Q: The target is UPF0102 protein Cpar_0015 from Chlorobaculum parvum.

Target sequence: MHAPQWLGAEGETIAAKYLAAQGYRILDRNYRFHRNEIDIIALDGGVLCFIEVKTRTSIGKGHPAESVTPRKQKEIIRAATGYLAGLDDPWVTCRFDVIAVLAGSLDERSIREYEIEHLKAAFIVADEG

Starting binder sequence: SFKIRQEELLLKMKIMSKARSKGFGEKSVLEYRDKLKEEFKAAKAANGKMTLKDFIEIVLEEVSRAQ

Modelled complex:
């Protein structure tokens, strides 16, 4: 079954509001560098966070859609270097996060009940060149 | 150039990633970043030909050995 397109956008909006409520400063949404995209770019104090938002409509156990794939991680890292290269400070420190929006129930075009899981530093830039 | 800057940024990301993998909290990561910034400034003063890329590669090698 194909998930409706509005679901991802609603999940990203929920994630952005959550981050703002946690004291993050939202800098950009849906940032693109070449063919790679980052859902949310935000500041957690002095740390620049590149955030992937995953919206799920099923919360059943044994559904382990958990980590960002290695390919997606490389895409996000590539886009992040594009963003950082546009900044004046070469010493900006960054982090890669995942926010899972776990939808419990839906209305016509909104997520009525949901839970947030914020995985800080969910993946890192590996040594394997 | 822009491409060289991206390579330097990737190397810096690797260094900070290793610090986080060793359990550094965000405050400690920021303090480490500040320490490296000062060390580079000193290294550049001592060797005017040292590039940021050269410095970061040295640091990455040292961090990888300090298991």
């Amino acid at each position: 079954m194909h998930a409706p397109q509005w679901l991802g956008a609603e999940g990203e909006t929920i994630a952005a509001k959550y981050l703002a409520a946690q004291g993050y400063r939202i800098l950009d949404r849906n940032y693109r560098f070449h063919r790679n995209e980052i859902d949310i770019i935000a500041l957690d104090g002095g740390v620049l966070c590149f955030i992937e938002v995953k919206t799920r409509t099923s919360i059943g156990k044994g559904h382990p859609a958990e980590s960002v794939t290695p390919r997606k991680q490389k895409e996000i890292i590539r886009a992040a270097t594009g963003y950082l290269a546009g900044l004046d400070d070469p010493w900006v420190t960054c982090r890669f996060d995942v926010i899972a929006v776990l939808a419990g129930s839906l209305d016509e075009r909104s997520i009525r009940e949901y839970e947030i899981e914020h995985l800080k530093a969910a993946f890192i830039v590996a040594d394997e060149g | 150039s822009f491409k060289i800057r991206q390579e330097e940024l990737l190397l810096k990301m690797k260094i900070m990633s290793k610090a986080r993998s060793k359990g550094f909290g965000e405050k400690s990561v920021l303090e480490y970043r500040d320490k490296l910034k000062e060390e580079f400034k000193a290294a550049k003063a001592a060797n005017g030909k040292m590039t940021l890329k050269d410095f970061i590669e040295i640091v990455l090698e040292e961090v990888s050995r300090a298991q």

A: Every structure described here, and every gain, loss or lack of effect, is a computational estimate rather than a measurement.

Q: What does L36M do in the binder's second helix?

A: It scores below the starting design, which remains the parent. Binder L36 rests against target W91, and with methionine there the model cannot place the binder reliably. Both side chains are hydrophobic, so leucine's compact, branched shape may suit the tryptophan ring better than a flexible chain.

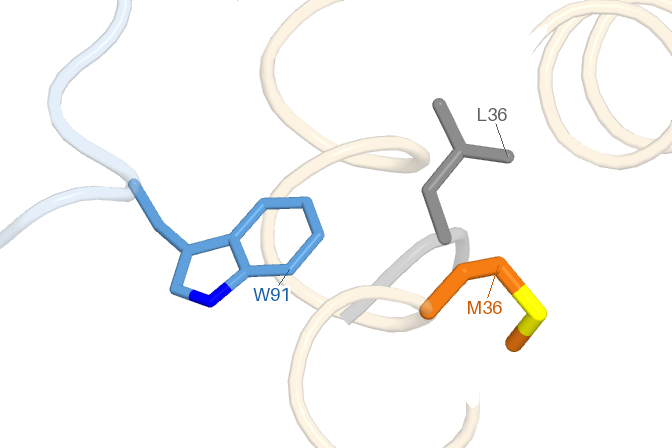
L36M is laid onto the parent's pose, with the old side chain in gray, the new one in orange and target W91 in blue. In every panel, a dashed line is a polar contact in that particular model; only those that persist from model to model count as bonds in the text.

Q: How about F40L, a turn further along?

A: Predicted affinity is lower. Binder F40 also touches target W91, and the leucine version has no dependable binding pose. A broad aromatic ring probably covers the tryptophan more fully than the smaller leucine can.

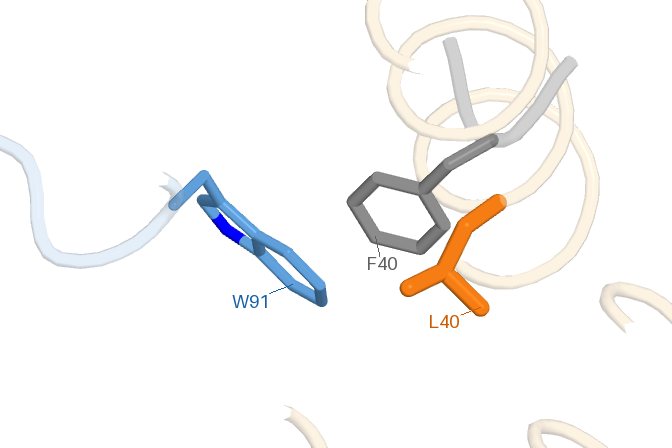
F40L is shown beside target W91.

Q: What happens with R20A in the first helix?

A: This design scores below the parent. Binder R20 hydrogen-bonds to the backbone of target C94 and lies against target R95. Alanine has neither the reach nor a side-chain hydrogen-bond donor, which may be why the binder's placement becomes uncertain.

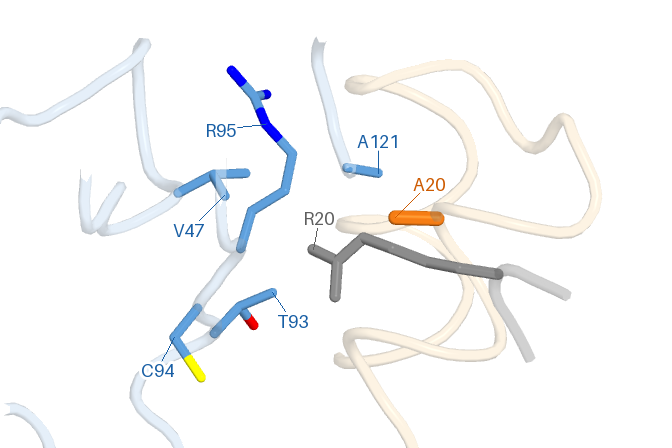
R20A appears with target V47, T93, C94, R95 and A121.

Q: And E26D in the second helix?

A: Predicted affinity is higher, and this design becomes the parent. Binder E26 forms a salt bridge with target R95. Aspartate, one carbon shorter, keeps that bridge and adds packing against target V47. It also sits near the negatively charged target D44, but the closer fit appears to outweigh any repulsion.

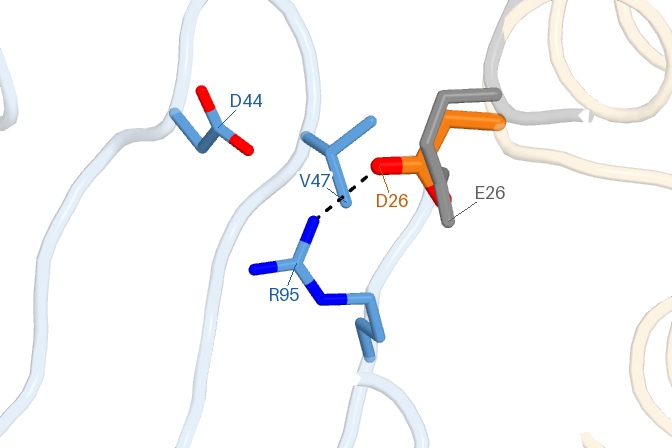
E26D is drawn with target D44, V47 and R95.

Q: How does the binder change R33G fare?

A: It scores far below the parent. From the second helix, binder R33 both leans on target W91 and hydrogen-bonds to its backbone. With glycine, no convincing complex emerges. Removing the side chain rules out both interactions, and glycine's flexibility may also loosen the helix.

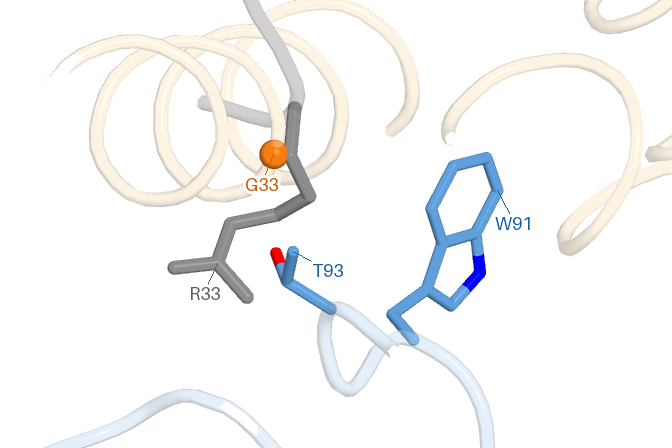
R33G is shown near target W91 and T93.

Q: Back at binder position 26, what does D26V give?

A: A much lower predicted affinity, so D26 stays. Valine could in principle pack against target V47, but it cannot form a salt bridge with target R95, and the model finds no settled pose. That suggests the negative charge matters here.

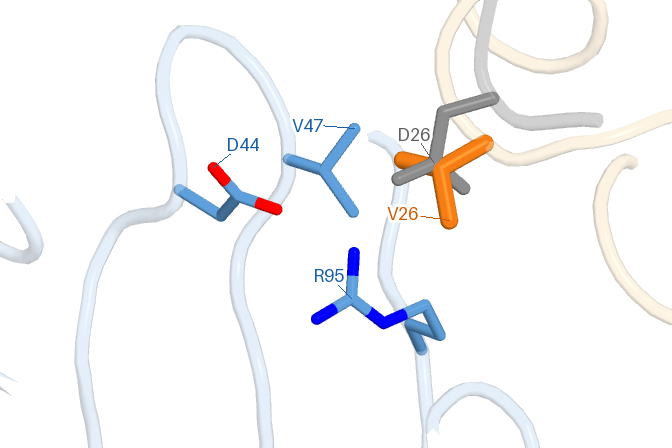
D26V is overlaid on the parent's pose with target D44, V47 and R95.

Q: What about M13L in the first helix?

A: It scores below the parent. Binder M13 nestles among target A80, T81, L84, C94, F96 and V125, a largely hydrophobic patch. Leucine is nonpolar too, yet leaves the binding arrangement in doubt. Methionine's longer, unbranched chain may reach into this patch more easily.

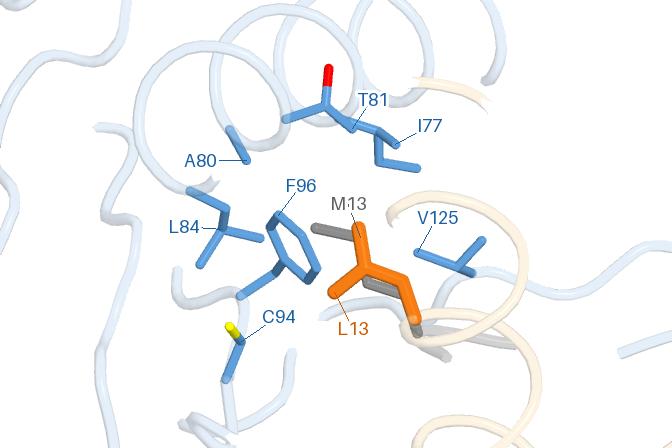
M13L is surrounded by target I77, A80, T81, L84, C94, F96 and V125.

Q: Where does K18Y, on the same helix, come out?

A: About level with the parent, and the change is not carried forward. Binder K18 makes a salt bridge with target D127, whereas tyrosine has no consistent partner on the target. That particular bridge seems to contribute little.

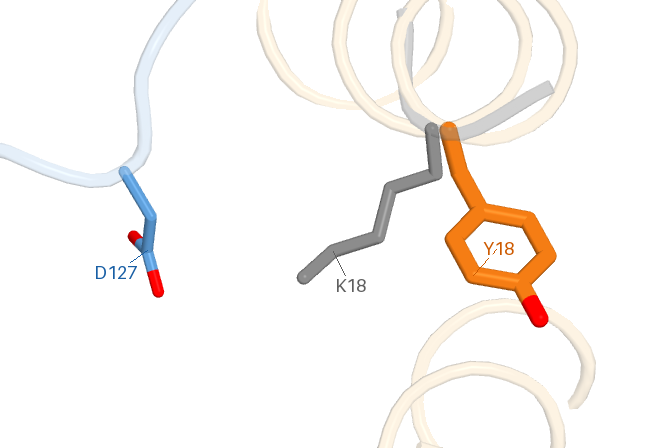
K18Y is pictured with target D127.

Q: And its neighbour, S17L?

A: Predicted affinity is lower. Binder S17 fits against target I124 and V125 and hydrogen-bonds to the V125 backbone. The leucine design cannot be positioned with confidence, plausibly because it adds bulk at a close contact while giving up the hydroxyl.

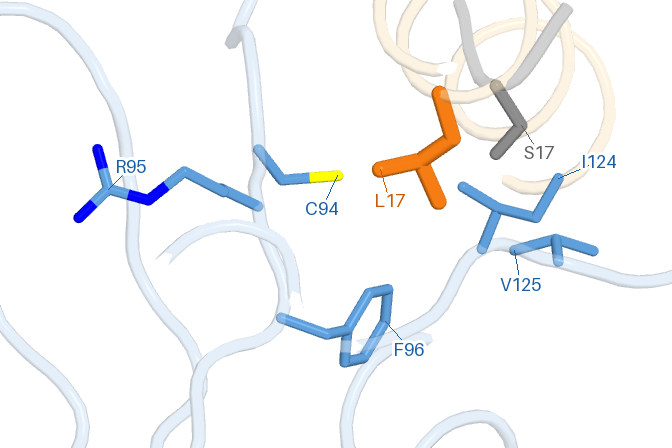
S17L appears among target C94, R95, F96, I124 and V125.

Q: What is the result for R20V?

A: The design scores far below the parent, and its pose is unresolved. Like alanine, valine cannot replace arginine's hydrogen bond to the backbone of target C94. It also branches next to its own backbone and suits helices less well, which could explain the larger drop.

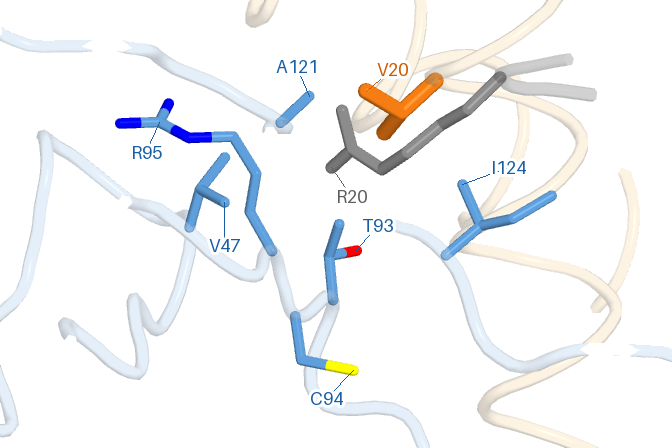
R20V is shown with target V47, T93, C94, R95, A121 and I124.

Q: How does D26P compare with the parent?

A: Its predicted affinity is much lower, with no reliable placement on the target. Proline, like valine, lacks the charge that pairs binder D26 with target R95. Its ring may additionally distort the binder's second helix.

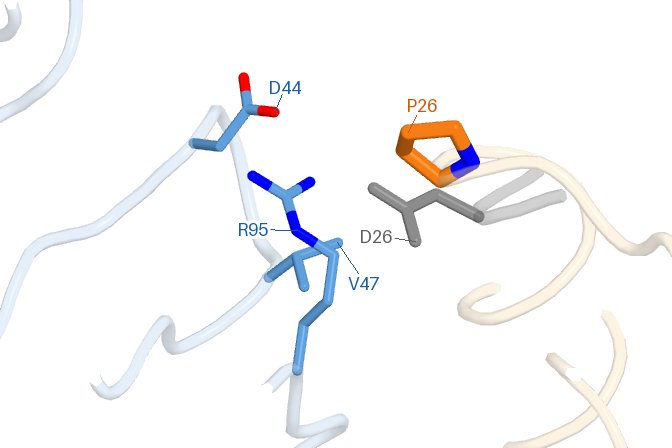
D26P is drawn beside target D44, V47 and R95.

Q: What does M13I do?

A: It scores below the parent. As with leucine, the model is unsure how the binder sits. Both branched replacements fall short of methionine, suggesting that the patch around target F96 and V125 selects for shape as well as hydrophobicity.

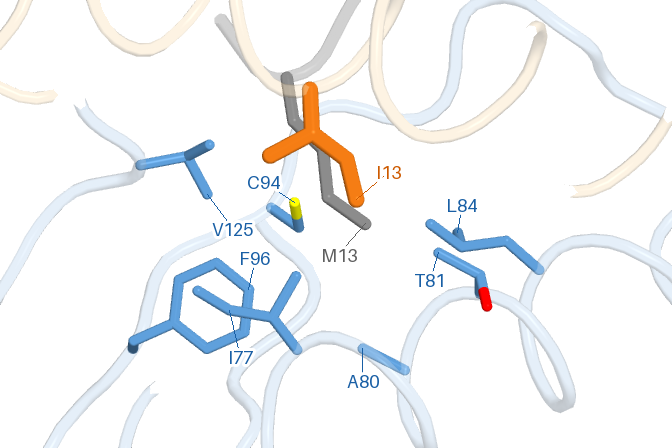
M13I is pictured among target I77, A80, T81, L84, C94, F96 and V125.

Q: What about S64R in the binder's third helix?

A: This one scores above the parent and replaces it, carrying E26D+S64R. Binder S64 only grazes target D127, while the longer, positively charged arginine forms a salt bridge with it. Binder K14 also comes into contact with D127, and binder K18 loses its bridge there. Arginine at 64 may simply be the better-placed partner for this acid.

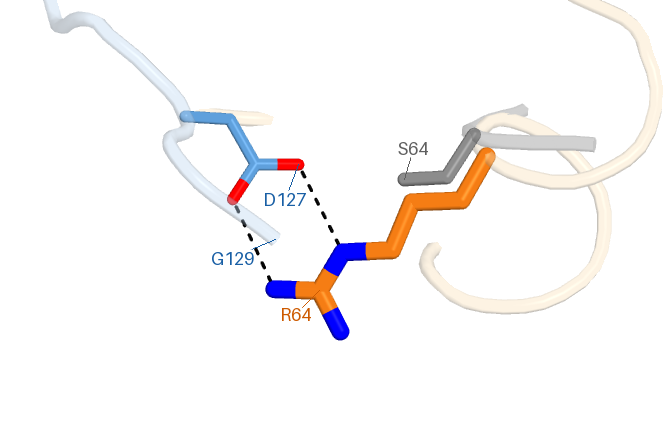
S64R is shown with target D127 and G129.

Q: How does Q6E fare in the first helix?

A: Predicted affinity is lower. Binder Q6 contacts target F33 and T81 and hydrogen-bonds to T81. Glutamate retains only the T81 packing. New contacts appear, from binder L10 to target T81 and from binder K12 to target P90, but apparently do not compensate. The neutral amide, which can donate a hydrogen bond, probably suits this spot better than a carboxylate.

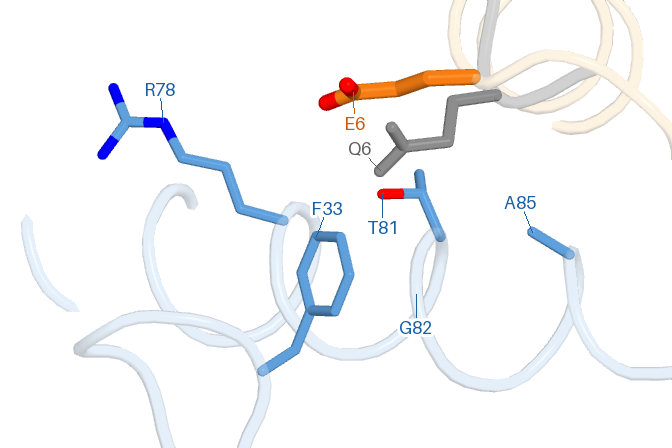
Q6E appears with target F33, R78, T81, G82 and A85.

Q: What happens with S17Y?

A: It scores far below the parent and yields no trustworthy complex. Tyrosine has a hydroxyl, but at the end of a large ring it is unlikely to reproduce serine's bond to the target V125 backbone. Together with S17L, this points to limited room at binder position 17.

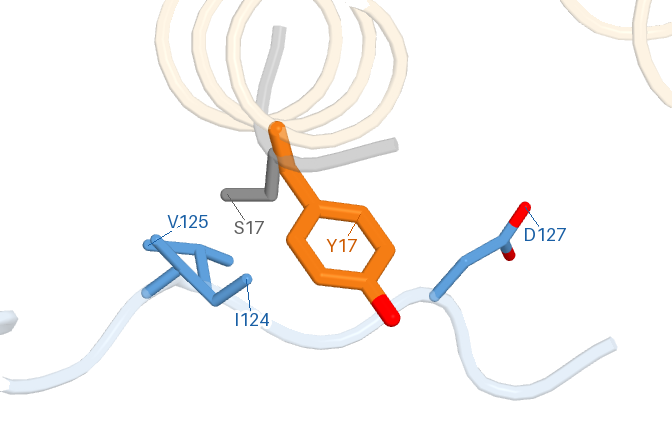
S17Y is drawn near target I124, V125 and D127.

Q: And L30K in the second helix?

A: Predicted affinity is much lower. Binder L30 presses against target V47 and T93, whereas lysine only brushes those residues and G46. Elsewhere, binder K12 gains packing and a backbone hydrogen bond with target P90, and binder K18 touches target D127. Trading a snug nonpolar contact for a loosely held charge seems to cost more than those additions return.

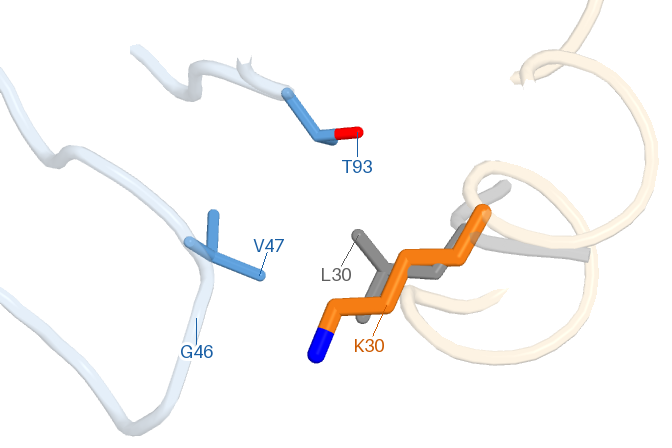
L30K is shown beside target G46, V47 and T93.

Q: Where does K37L, further along that helix, land?

A: Far below the parent. Binder K37 lies along target W91, and with leucine the docking becomes uncertain. Lysine can lay its long chain across an aromatic ring and bring a positive charge close to it. Either feature might matter, though the contacts do not establish which.

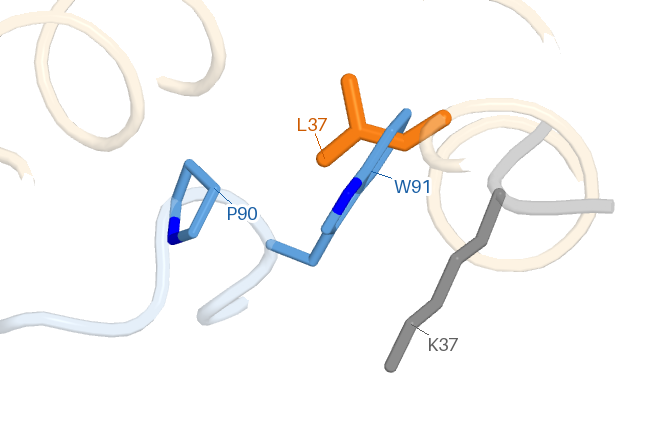
K37L is superimposed on the parent's pose with target P90 and W91.

Q: What does F2Y do at the start of the first helix?

A: It scores below the parent. Binder F2 touches target F33, G82 and A85, while tyrosine keeps only the A85 contact. The added hydroxyl may be hard to accommodate, shifting the ring away from its other partners.

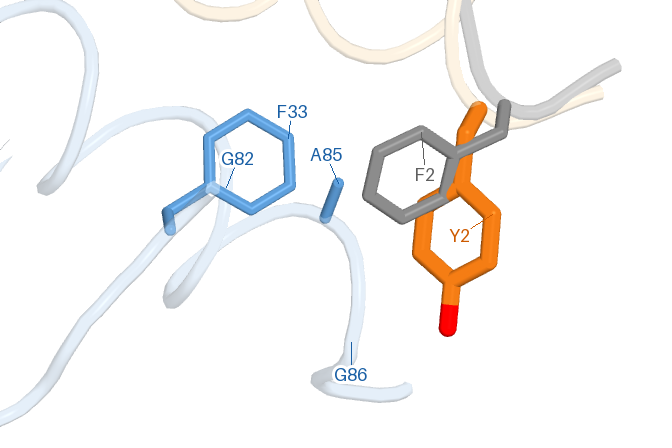
F2Y is pictured with target F33, G82, A85 and G86.

Q: How about L9Q, also in the first helix?

A: Predicted affinity is much higher, and the change is kept. Binder L9 sits against target L84 and A85. Glutamine holds on to L84 and adds a hydrogen bond to the backbone of target P90. Binder Q6 also gains contact with target G82, and binder L10 with target T81, while binder R5 loses its bond to the target L87 backbone. The likely advantage is that glutamine can pack with its stem while its amide satisfies a polar backbone group.

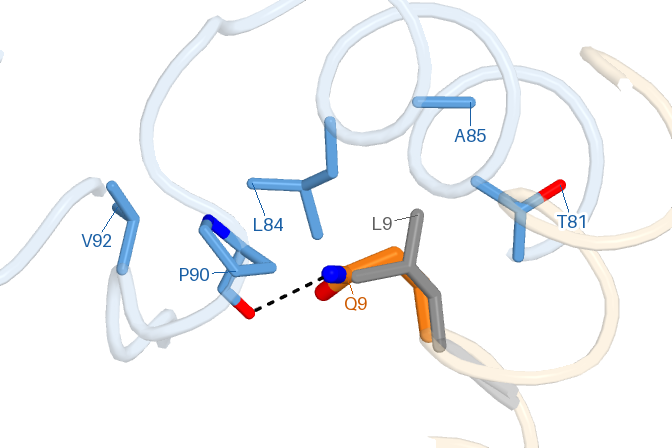
L9Q is shown with target T81, L84, A85, P90 and V92.

Q: Which design is best overall?

A: The one carrying L9Q+E26D+S64R. It scores far above the starting design, and its interface is predicted with confidence.

Final binder sequence: SFKIRQEEQLLKMKIMSKARSKGFGDKSVLEYRDKLKEEFKAAKAANGKMTLKDFIEIVLEEVRRAQ

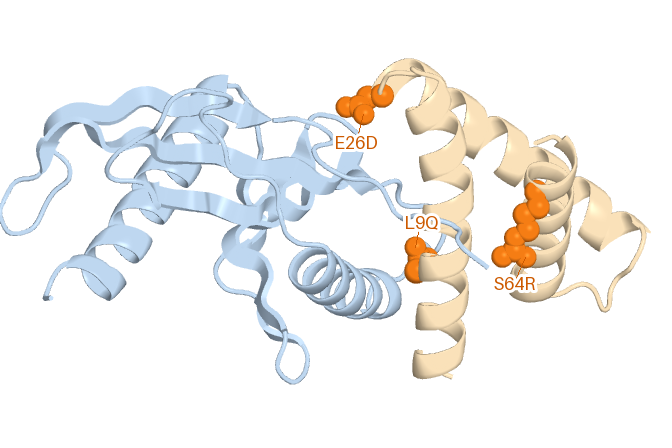
The whole final complex shows the target in pale blue and the binder in pale orange, with the side chains from L9Q+E26D+S64R as orange spheres.

Q: What does this target want from a binder?

A: The predictions favor a first helix that combines close packing with hydrogen bonds, many of them to the target's backbone. On the binder, that means glutamine at 6 for target T81, glutamine at 9 for target P90, a small serine at 17 for target V125 and a long arginine at 20 for target C94. Phenylalanine at 2 and flexible methionine at 13 supply the nonpolar fit.

On the second helix, they favor surrounding target W91 with binder R33, L36, K37 and F40, and keeping leucine at 30 against target V47 and T93. Two charge pairs complete the pattern: a short acid at binder position 26 for target R95, and arginine at 64 on the third helix for target D127. Binder position 18 appears less important.

The predictions disfavor bulk at 17, short side chains at 20 or 33, branched ones at 13, loss of the acid at 26, glutamate at 6 and lysine at 30. Even conservative changes at 2, 36 and 40 lower predicted affinity, as does leucine at 37, so a side chain's shape and reach seem to matter here as much as its hydrophobicity.